Q: The target is a bacterial DUF2237 domain-containing protein: MADRNVLGGPLDPCGTEPLTGFYRDGCCSTGPQDLGRHTICGVVTAEFLAHQRSIGNDLSTPMPAYRFPGLVPGDRWCVTALNWLRAHEDGHACPVVLASTHEATLESVPLEVLRQYAVDVPDDLTDL

The starting binder is a nanobody: ELQLVESGGGLVQAGGSLTVSCAASGFISSDQVMGWSRQAPGKERELVAAIIGNRYTYYADTVKGRFTISRDNAKNTLYLQMNSLKPEDTAMYYCAAAKGTNWDVVGKDGLYWGQGTQVTVSG

Folding the sequences together gives this model.
């Protein structure tokens, strides 16, 4: 329970089917060896997956050596913060689950940007 | 397999500058992440900076504004320019690169690491 999400609460699990996370524990936890910062819990879309393939980050093809079954639209995955930011700047970012997105993401991506894609936070949270 | 070899470490006075380099012995796509971590004596290794292509960069708050990461894809070399060095920057600096073309899906075993280059900042 030490990890926190971008909202300041406890980090929720992101997903287990597919089993995601840098540590393959279903959570977007990070650590000193996580060069890519697998901290954003994304809900991948066909558009996001196609964009990622076009820049050399193929998320659709299974890679059994890394226990990766390939993603389909609707899957949750702990995507890397810089790749997600690139997708946002190119107009192809996927939705995110803020409660499952690690606070370390804020070192690279402002909360205001993440909120534009949130699927788990009502619009009226802007009043808080 | 890819080999990463760091160089350019040394002793430098506080306030000074130093560039460390990392040469890769194989192909790395410009879209694969590379980065620098450091480990001071008795401390955990920490991520210092990372780069995708020549545009998307991350810096730890402790080095932001002082350090610049860059890569020369033609020379297959990663750089870290360190300015305004402080004694707390003293550490072994390690180069890293993601294995393969799909680095989002790799875990800790999906990284190549160099052997490190020592940077020592004296006051």
């Amino acid at each position: 329970m030490a990890d926190r999400n971008v909202l300041g609460g406890p980090l929720d699990p992101c997903g287990t089917e597919p089993l995601t996370g840098f540590y393959r524990d279903g959570c977007c936890s990070t650590g000193p060896q996580d060069l890519g910062r697998h901290t954003i819990c994304g809900v991948v879309t066909a558009e996001f997956l196609a964009h990622q393939r076009s820049i050399g980050n193929d998320l659709s093809t299974p890679m059994p050596a890394y226990r990766f079954p390939g993603l389909v639209p609707g899957d949750r995955w702990c995507v890397t913060a810089l790749n997600w930011l690139r997708a946002h700047e190119d107009g192809h970012a996927c939705p995110v689950v803020l409660a499952s997105t690690h606070e370390a993401t804020l070192e690279s991506v402002p909360l205001e940007v993440l909120r534009q894609y949130a699927v788990d936070v009502p619009d009226d949270l802007t009043d808080l | 397999e890819l080999q990463l070899v760091e160089s350019g470490g040394g002793l430098v006075q506080a306030g000074g500058s130093l560039t460390v380099s990392c040469a890769a012995s194989g192909f790395i796509s410009s879209d694969q992440v590379m980065g620098w971590s450091r480990q001071a004596p008795g401390k955990e290794r920490e991520l210092v900076a990372a780069i995708i292509g020549n545009r998307y960069t991350y810096y730890a708050d402790t080095v932001k504004g002082r350090f610049t990461i860059s890569r020369d894809n033609a020379k297959n070399t990663l750089y870290l320019q360190m300015n305004s060095l402080k004694p707390e920057d003293t550490a072994m600096y390690y180069c890293a690169a993601a294995k393969g073309t799909n680095w989002d899906v790799v875990g800790k075993d999906g990284l190549y690491w160099g052997q490190g280059t020592q940077v020592t900042v004296s006051g």

Where do they meet?

A: Mostly on the target's loops. Numbering each chain sequentially, binder CDR3 touches target Phe22, Leu35, Met63 and Thr80, while CDR2 reaches the helical Leu82, Arg86 and Glu89. All structures and outcomes here are computed, not measured.

Q: What about threonine in place of Gly100, with proline in place of Lys108?

A: In CDR3, Gly100 has no lasting contact and Lys108 lies against target Phe22. The modelled interface improves, making this variant the working design. Thr100 meets target Tyr66, and Pro108 covers target Phe22 and Tyr23. Proline may suit those aromatic rings, but neither swap is tested alone.

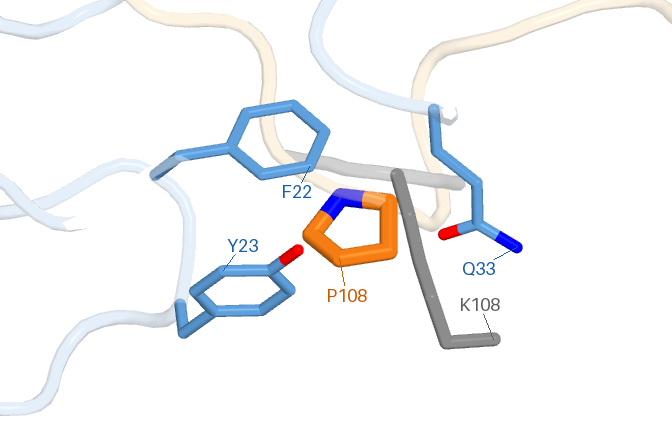
Proline in place of Lys108 near target Phe22, Tyr23 and Gln33, with the old side chain gray, the new orange and target residues blue. The close-ups each come from a single predicted structure, whose polar contacts are dashed; the description keeps to bonds found in a majority of the models.

Q: And glutamine in place of Tyr56?

A: This CDR2 tyrosine rests on target Arg86 and hydrogen-bonds to target Glu89. The variant is about as likely to bind, by the model, so tyrosine stays. Glutamine keeps only the Arg86 contact, suggesting the hydrogen bond is dispensable.

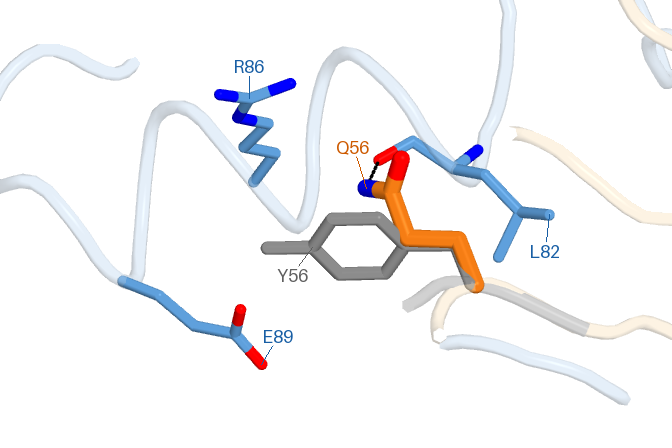
Glutamine in place of Tyr56, near target Leu82, Arg86 and Glu89.

Q: What does aspartate in place of Gly110 do?

A: Gly110, in CDR3, only grazes target Tyr66. By the model, the variant is more likely to bind, and the swap is kept. Aspartate settles against that tyrosine, probably supplying contact surface that glycine lacks.

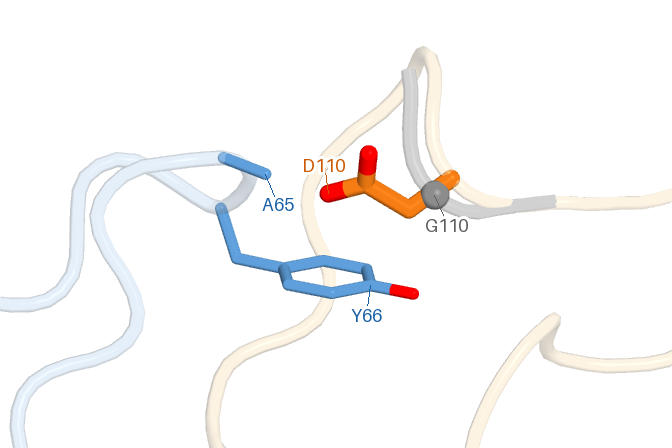
Aspartate in place of Gly110, beside target Ala65 and Tyr66.

Q: How about serine in place of Asn102, plus arginine in place of Pro108?

A: Asn102 touches target Asn57, Asp58 and Met63, while Pro108 sits on target Phe22 and Tyr23. The modelled interface holds level, and neither swap is adopted. Serine touches less but preserves a hydrogen bond to the target's Asp58 backbone. Arginine retains both aromatic partners and adds a backbone bond to Phe22, so gains and losses may cancel.

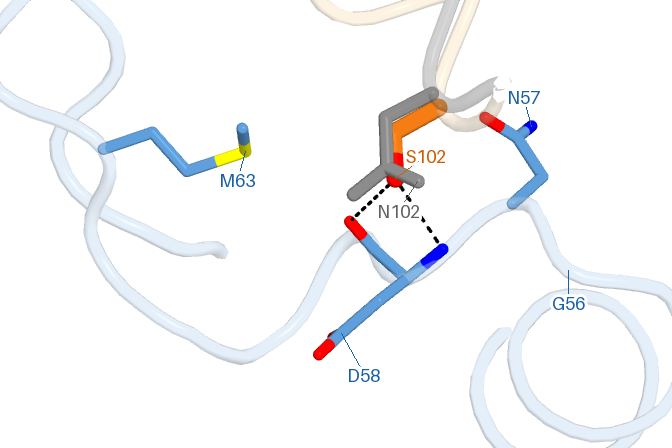
Serine in place of Asn102, near target Asn57, Asp58 and Met63.

Q: And leucine in place of Ile52?

A: Ile52, in CDR2, leans on target Leu82. Predicted binding hardly changes, so isoleucine remains. Leucine touches target Arg86 instead, apparently an even trade.

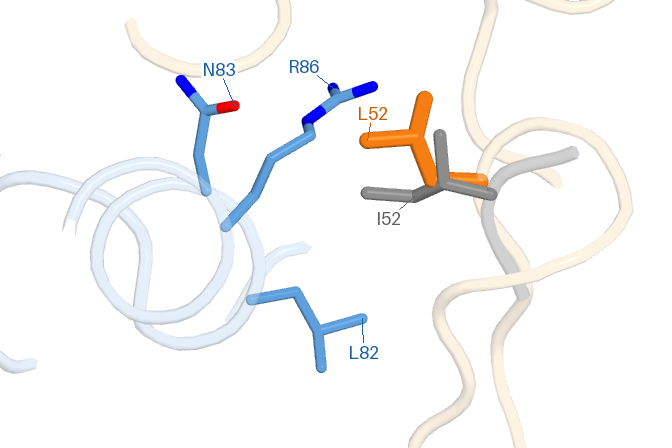
Leucine in place of Ile52, near target Leu82, Asn83 and Arg86.

Q: What happens with tryptophan in place of Val33?

A: This CDR1 valine contacts target Leu35. The modelled interface deteriorates, and valine stays. Tryptophan still reaches Leu35, but binder Ser37 and Arg45 lose their hold on target Pro32. The bulky ring may push that target loop away.

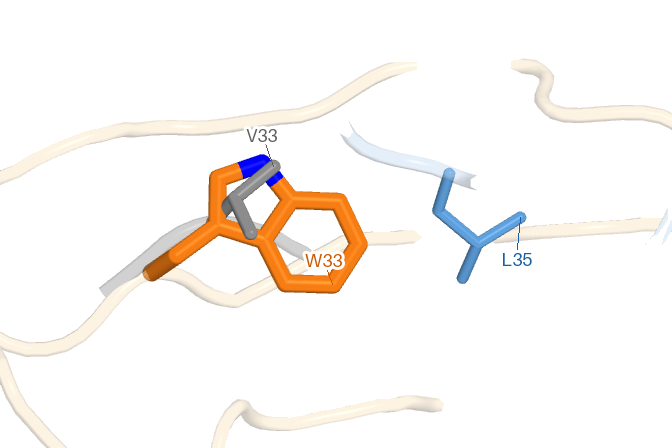
Tryptophan in place of Val33, beside target Leu35.

Q: Valine in place of Gly107?

A: Gly107, in CDR3, brushes target Phe22. This variant is less likely to bind, by the model, and is dropped. Valine meets target Arg24, but backbone hydrogen bonds from binder Asp104 and Val106 to target Asn57 and His38 disappear. A branched side chain may distort the loop.

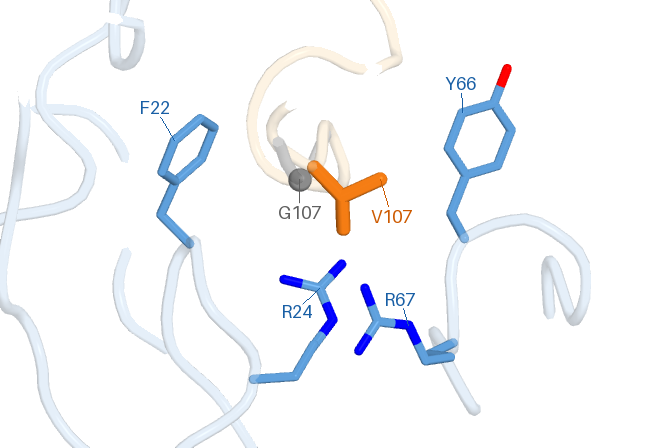
Valine in place of Gly107, near target Phe22, Arg24 and Tyr66.

Q: What about asparagine in place of Gly107?

A: Starting from the same light touch on target Phe22, the modelled interface again deteriorates, so glycine stays. Asparagine only skims target Phe22, Arg24 and Tyr66, and binder Leu47 loses target Arg37. Since polar and nonpolar replacements both suffer, glycine's small size or backbone freedom probably matters.

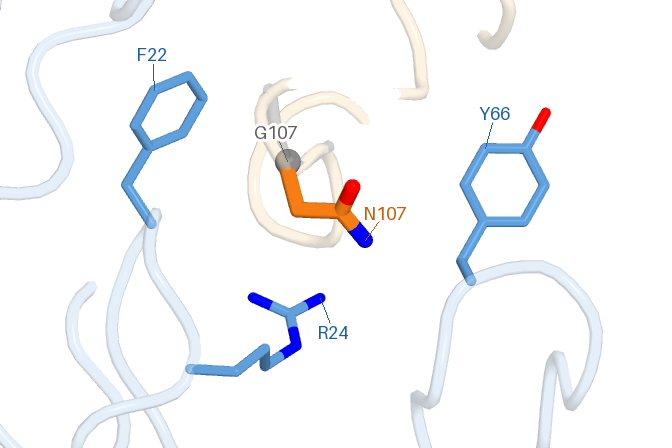
Asparagine in place of Gly107, near target Phe22, Arg24 and Tyr66.

Q: And glycine in place of Thr100, with arginine in place of Thr101?

A: Thr100 touches target Tyr66, and Thr101 hydrogen-bonds to the backbone of target Gly56. The pair makes binding less likely, by the model, and is set aside. Glycine loses the tyrosine, while arginine makes only glancing contact with target Gly56 and Asn57. Either loss could be responsible.

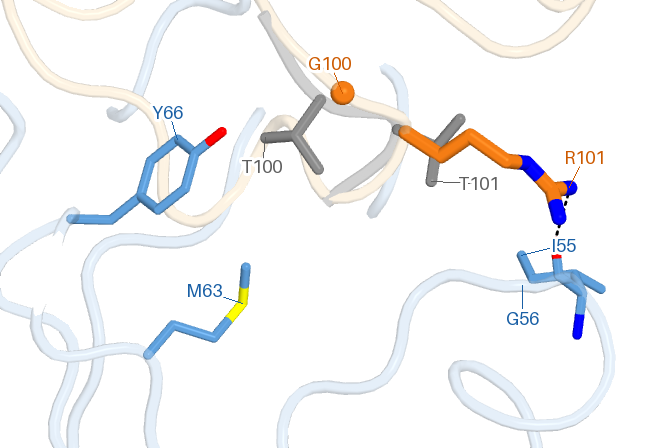
Glycine in place of Thr100 and arginine in place of Thr101, near target Gly56 and Tyr66.

Q: How does isoleucine in place of Trp103 fare?

A: This CDR3 tryptophan lies against target Gly36, Thr80 and Asn83, its backbone bonding to target His38 and Asn57. The modelled interface improves, and isoleucine joins the working design. It keeps all those contacts except Asn83. A smaller hydrophobic group may fit more comfortably, though the contacts alone do not explain the gain.

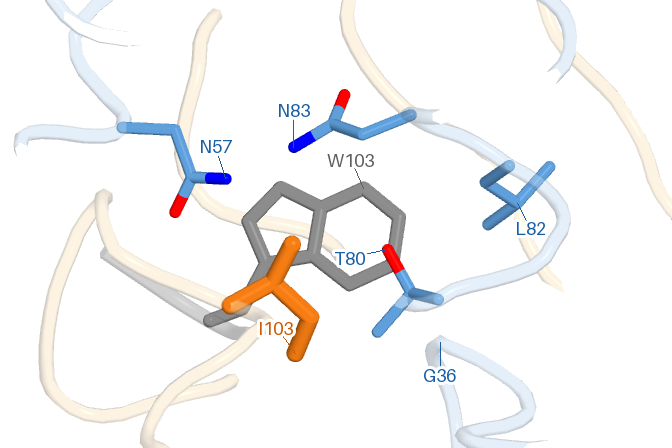
Isoleucine in place of Trp103, near target Gly36, Thr80 and Asn83.

Q: What of phenylalanine in place of Lys99, with tryptophan in place of Gly107?

A: Both old CDR3 residues make faint contacts, Lys99 with target Tyr66 and Gly107 with target Phe22. By the model, the variant is far less likely to bind, and it is discarded. Phenylalanine finds no stable partner, tryptophan presses on target Arg24 and Arg67, and binder Thr101 loses its bond to target Gly56. This fits a need for glycine at 107, although phenylalanine may contribute.

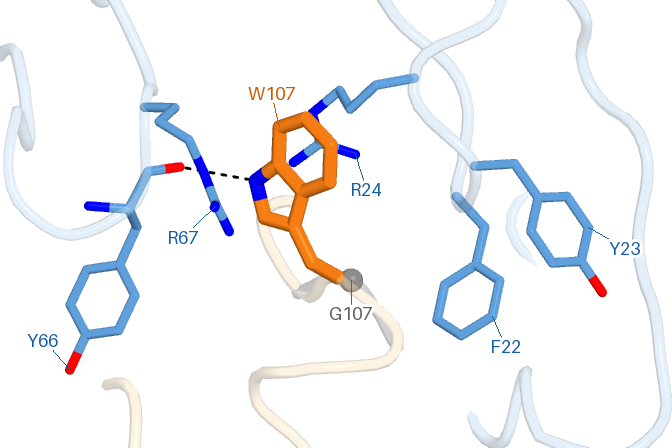
Tryptophan in place of Gly107, near target Phe22, Arg24 and Arg67.

Q: Lysine in place of Asn102, and isoleucine in place of Val105?

A: Asn102 contacts target Asn57, Asp58 and Met63, and Val105 nestles among target Met63, Tyr66 and Phe68. The modelled interface is about as good as before, so the working design stands. Both replacements keep those neighbours, though lysine lacks the hydrogen bond to Asp58. The preserved packing may explain the tolerance.

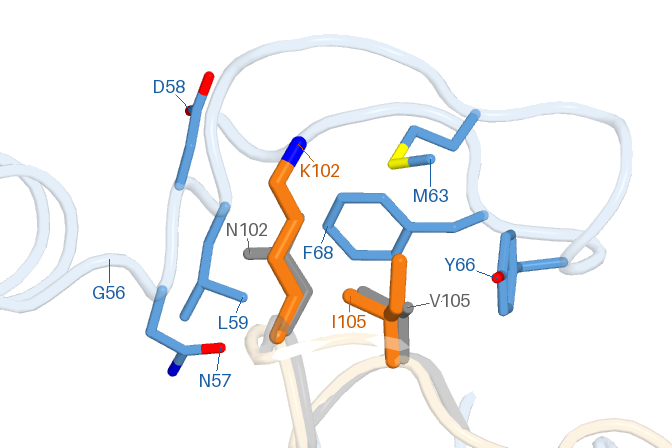
Lysine in place of Asn102 and isoleucine in place of Val105, near target Asp58, Met63 and Phe68.

Q: What about methionine in place of Pro108, with phenylalanine in place of Asp110?

A: Pro108 covers target Phe22 and Tyr23, and Asp110 meets target Tyr66. The modelled interface deteriorates sharply, and neither swap is kept. The binder shifts, leaving methionine on target Leu35 and phenylalanine without a steady partner. The old contacts with the aromatic rings may help hold CDR3 in position.

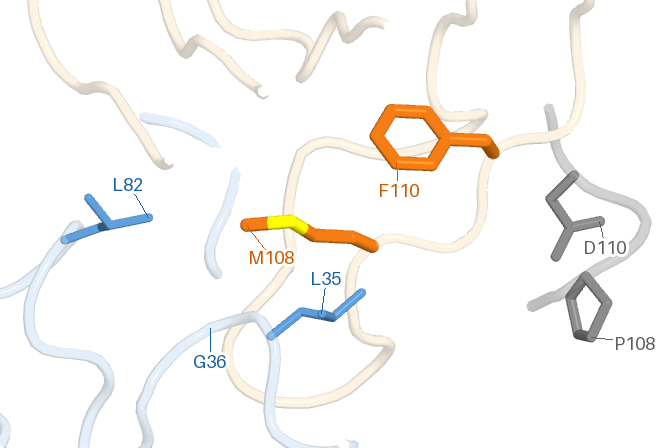
Methionine in place of Pro108 and phenylalanine in place of Asp110, with target Leu35, Gly36 and Leu82 and the old binder laid onto the new pose.

Q: And tryptophan in place of Tyr58, also with phenylalanine in place of Asp110?

A: Tyr58, in CDR2, touches target Arg37 and hydrogen-bonds to target Glu107, while Asp110 rests on target Tyr66. Binding becomes much less likely, by the model, so both stay. The binder moves again, with tryptophan on target Leu35 and phenylalanine unengaged. The shared phenylalanine is the natural suspect, but no variant isolates it.

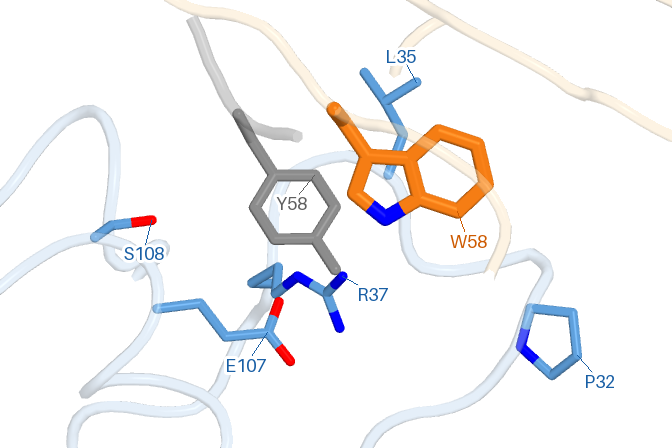
Tryptophan in place of Tyr58, near target Leu35, Arg37 and Glu107.

Q: How about tyrosine in place of Leu111?

A: Leu111, in CDR3, contacts target Gln33 and Leu35. The prediction is essentially unchanged, and leucine remains. Tyrosine keeps Leu35 and exchanges Gln33 for target Phe22, plausibly offering equivalent packing.

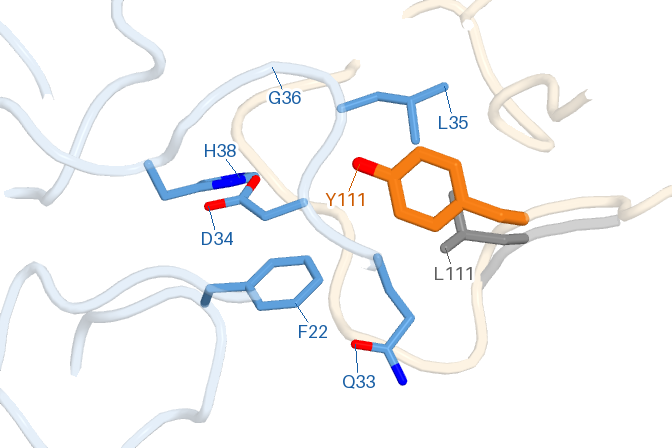
Tyrosine in place of Leu111, near target Phe22, Gln33 and Leu35.

Q: What does leucine in place of Ile52 do in the present working design?

A: Here Ile52 only grazes target Asn83 and Arg86. The modelled interface improves, and the swap is carried forward. Leucine lies against both target Leu82 and Arg86. Binder Val33 also reaches Leu82, and binder Asp104 gains a hydrogen bond to target Asn83 while losing its backbone bond to target Asn57. Only Ile103 distinguishes this background from the one where leucine makes no difference, so removing the tryptophan may let the binder settle against this helix.

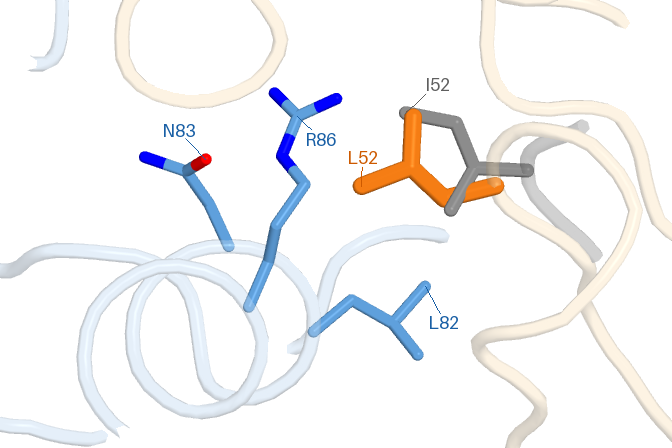
Leucine in place of Ile52, beside target Leu82, Asn83 and Arg86.

Q: Which design ranks highest overall?

A: The one carrying Leu52, Thr100, Ile103, Pro108 and Asp110: ELQLVESGGGLVQAGGSLTVSCAASGFISSDQVMGWSRQAPGKERELVAAILGNRYTYYADTVKGRFTISRDNAKNTLYLQMNSLKPEDTAMYYCAAAKTTNIDVVGPDDLYWGQGTQVTVSG

By the model, it is far more likely to bind than the start, and its interface is predicted with confidence.

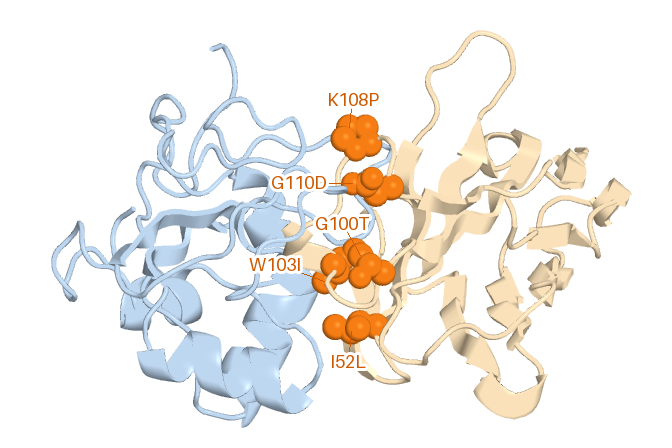
The whole final complex, with the target pale blue, the binder pale orange and side chains that differ from the start as orange spheres.

Q: What does this target want from a binder?

A: The predictions favor a CDR3 anchored by hydrogen bonds. The backbone of binder residues 103 to 106 engages target Arg24, His38 and Asn57, and binder Asp104 bonds to target Thr80 and Asn83. Compact side chains surround this core: isoleucine rather than tryptophan at 103, an aliphatic residue at 105, Pro108 on target Phe22 and Tyr23, and Thr100 and Asp110 on target Tyr66. In CDR2, they favor Leu52 against the target helix when Ile103 is present, with Tyr58 bonding to target Glu107.

Binder positions 56, 102 and 111 appear to tolerate some change. The predictions argue against bulk at 33 and against replacing Gly107. Less certainly, because the swaps come in pairs, they also disfavor phenylalanine at 110 and giving up the threonines at 100 and 101.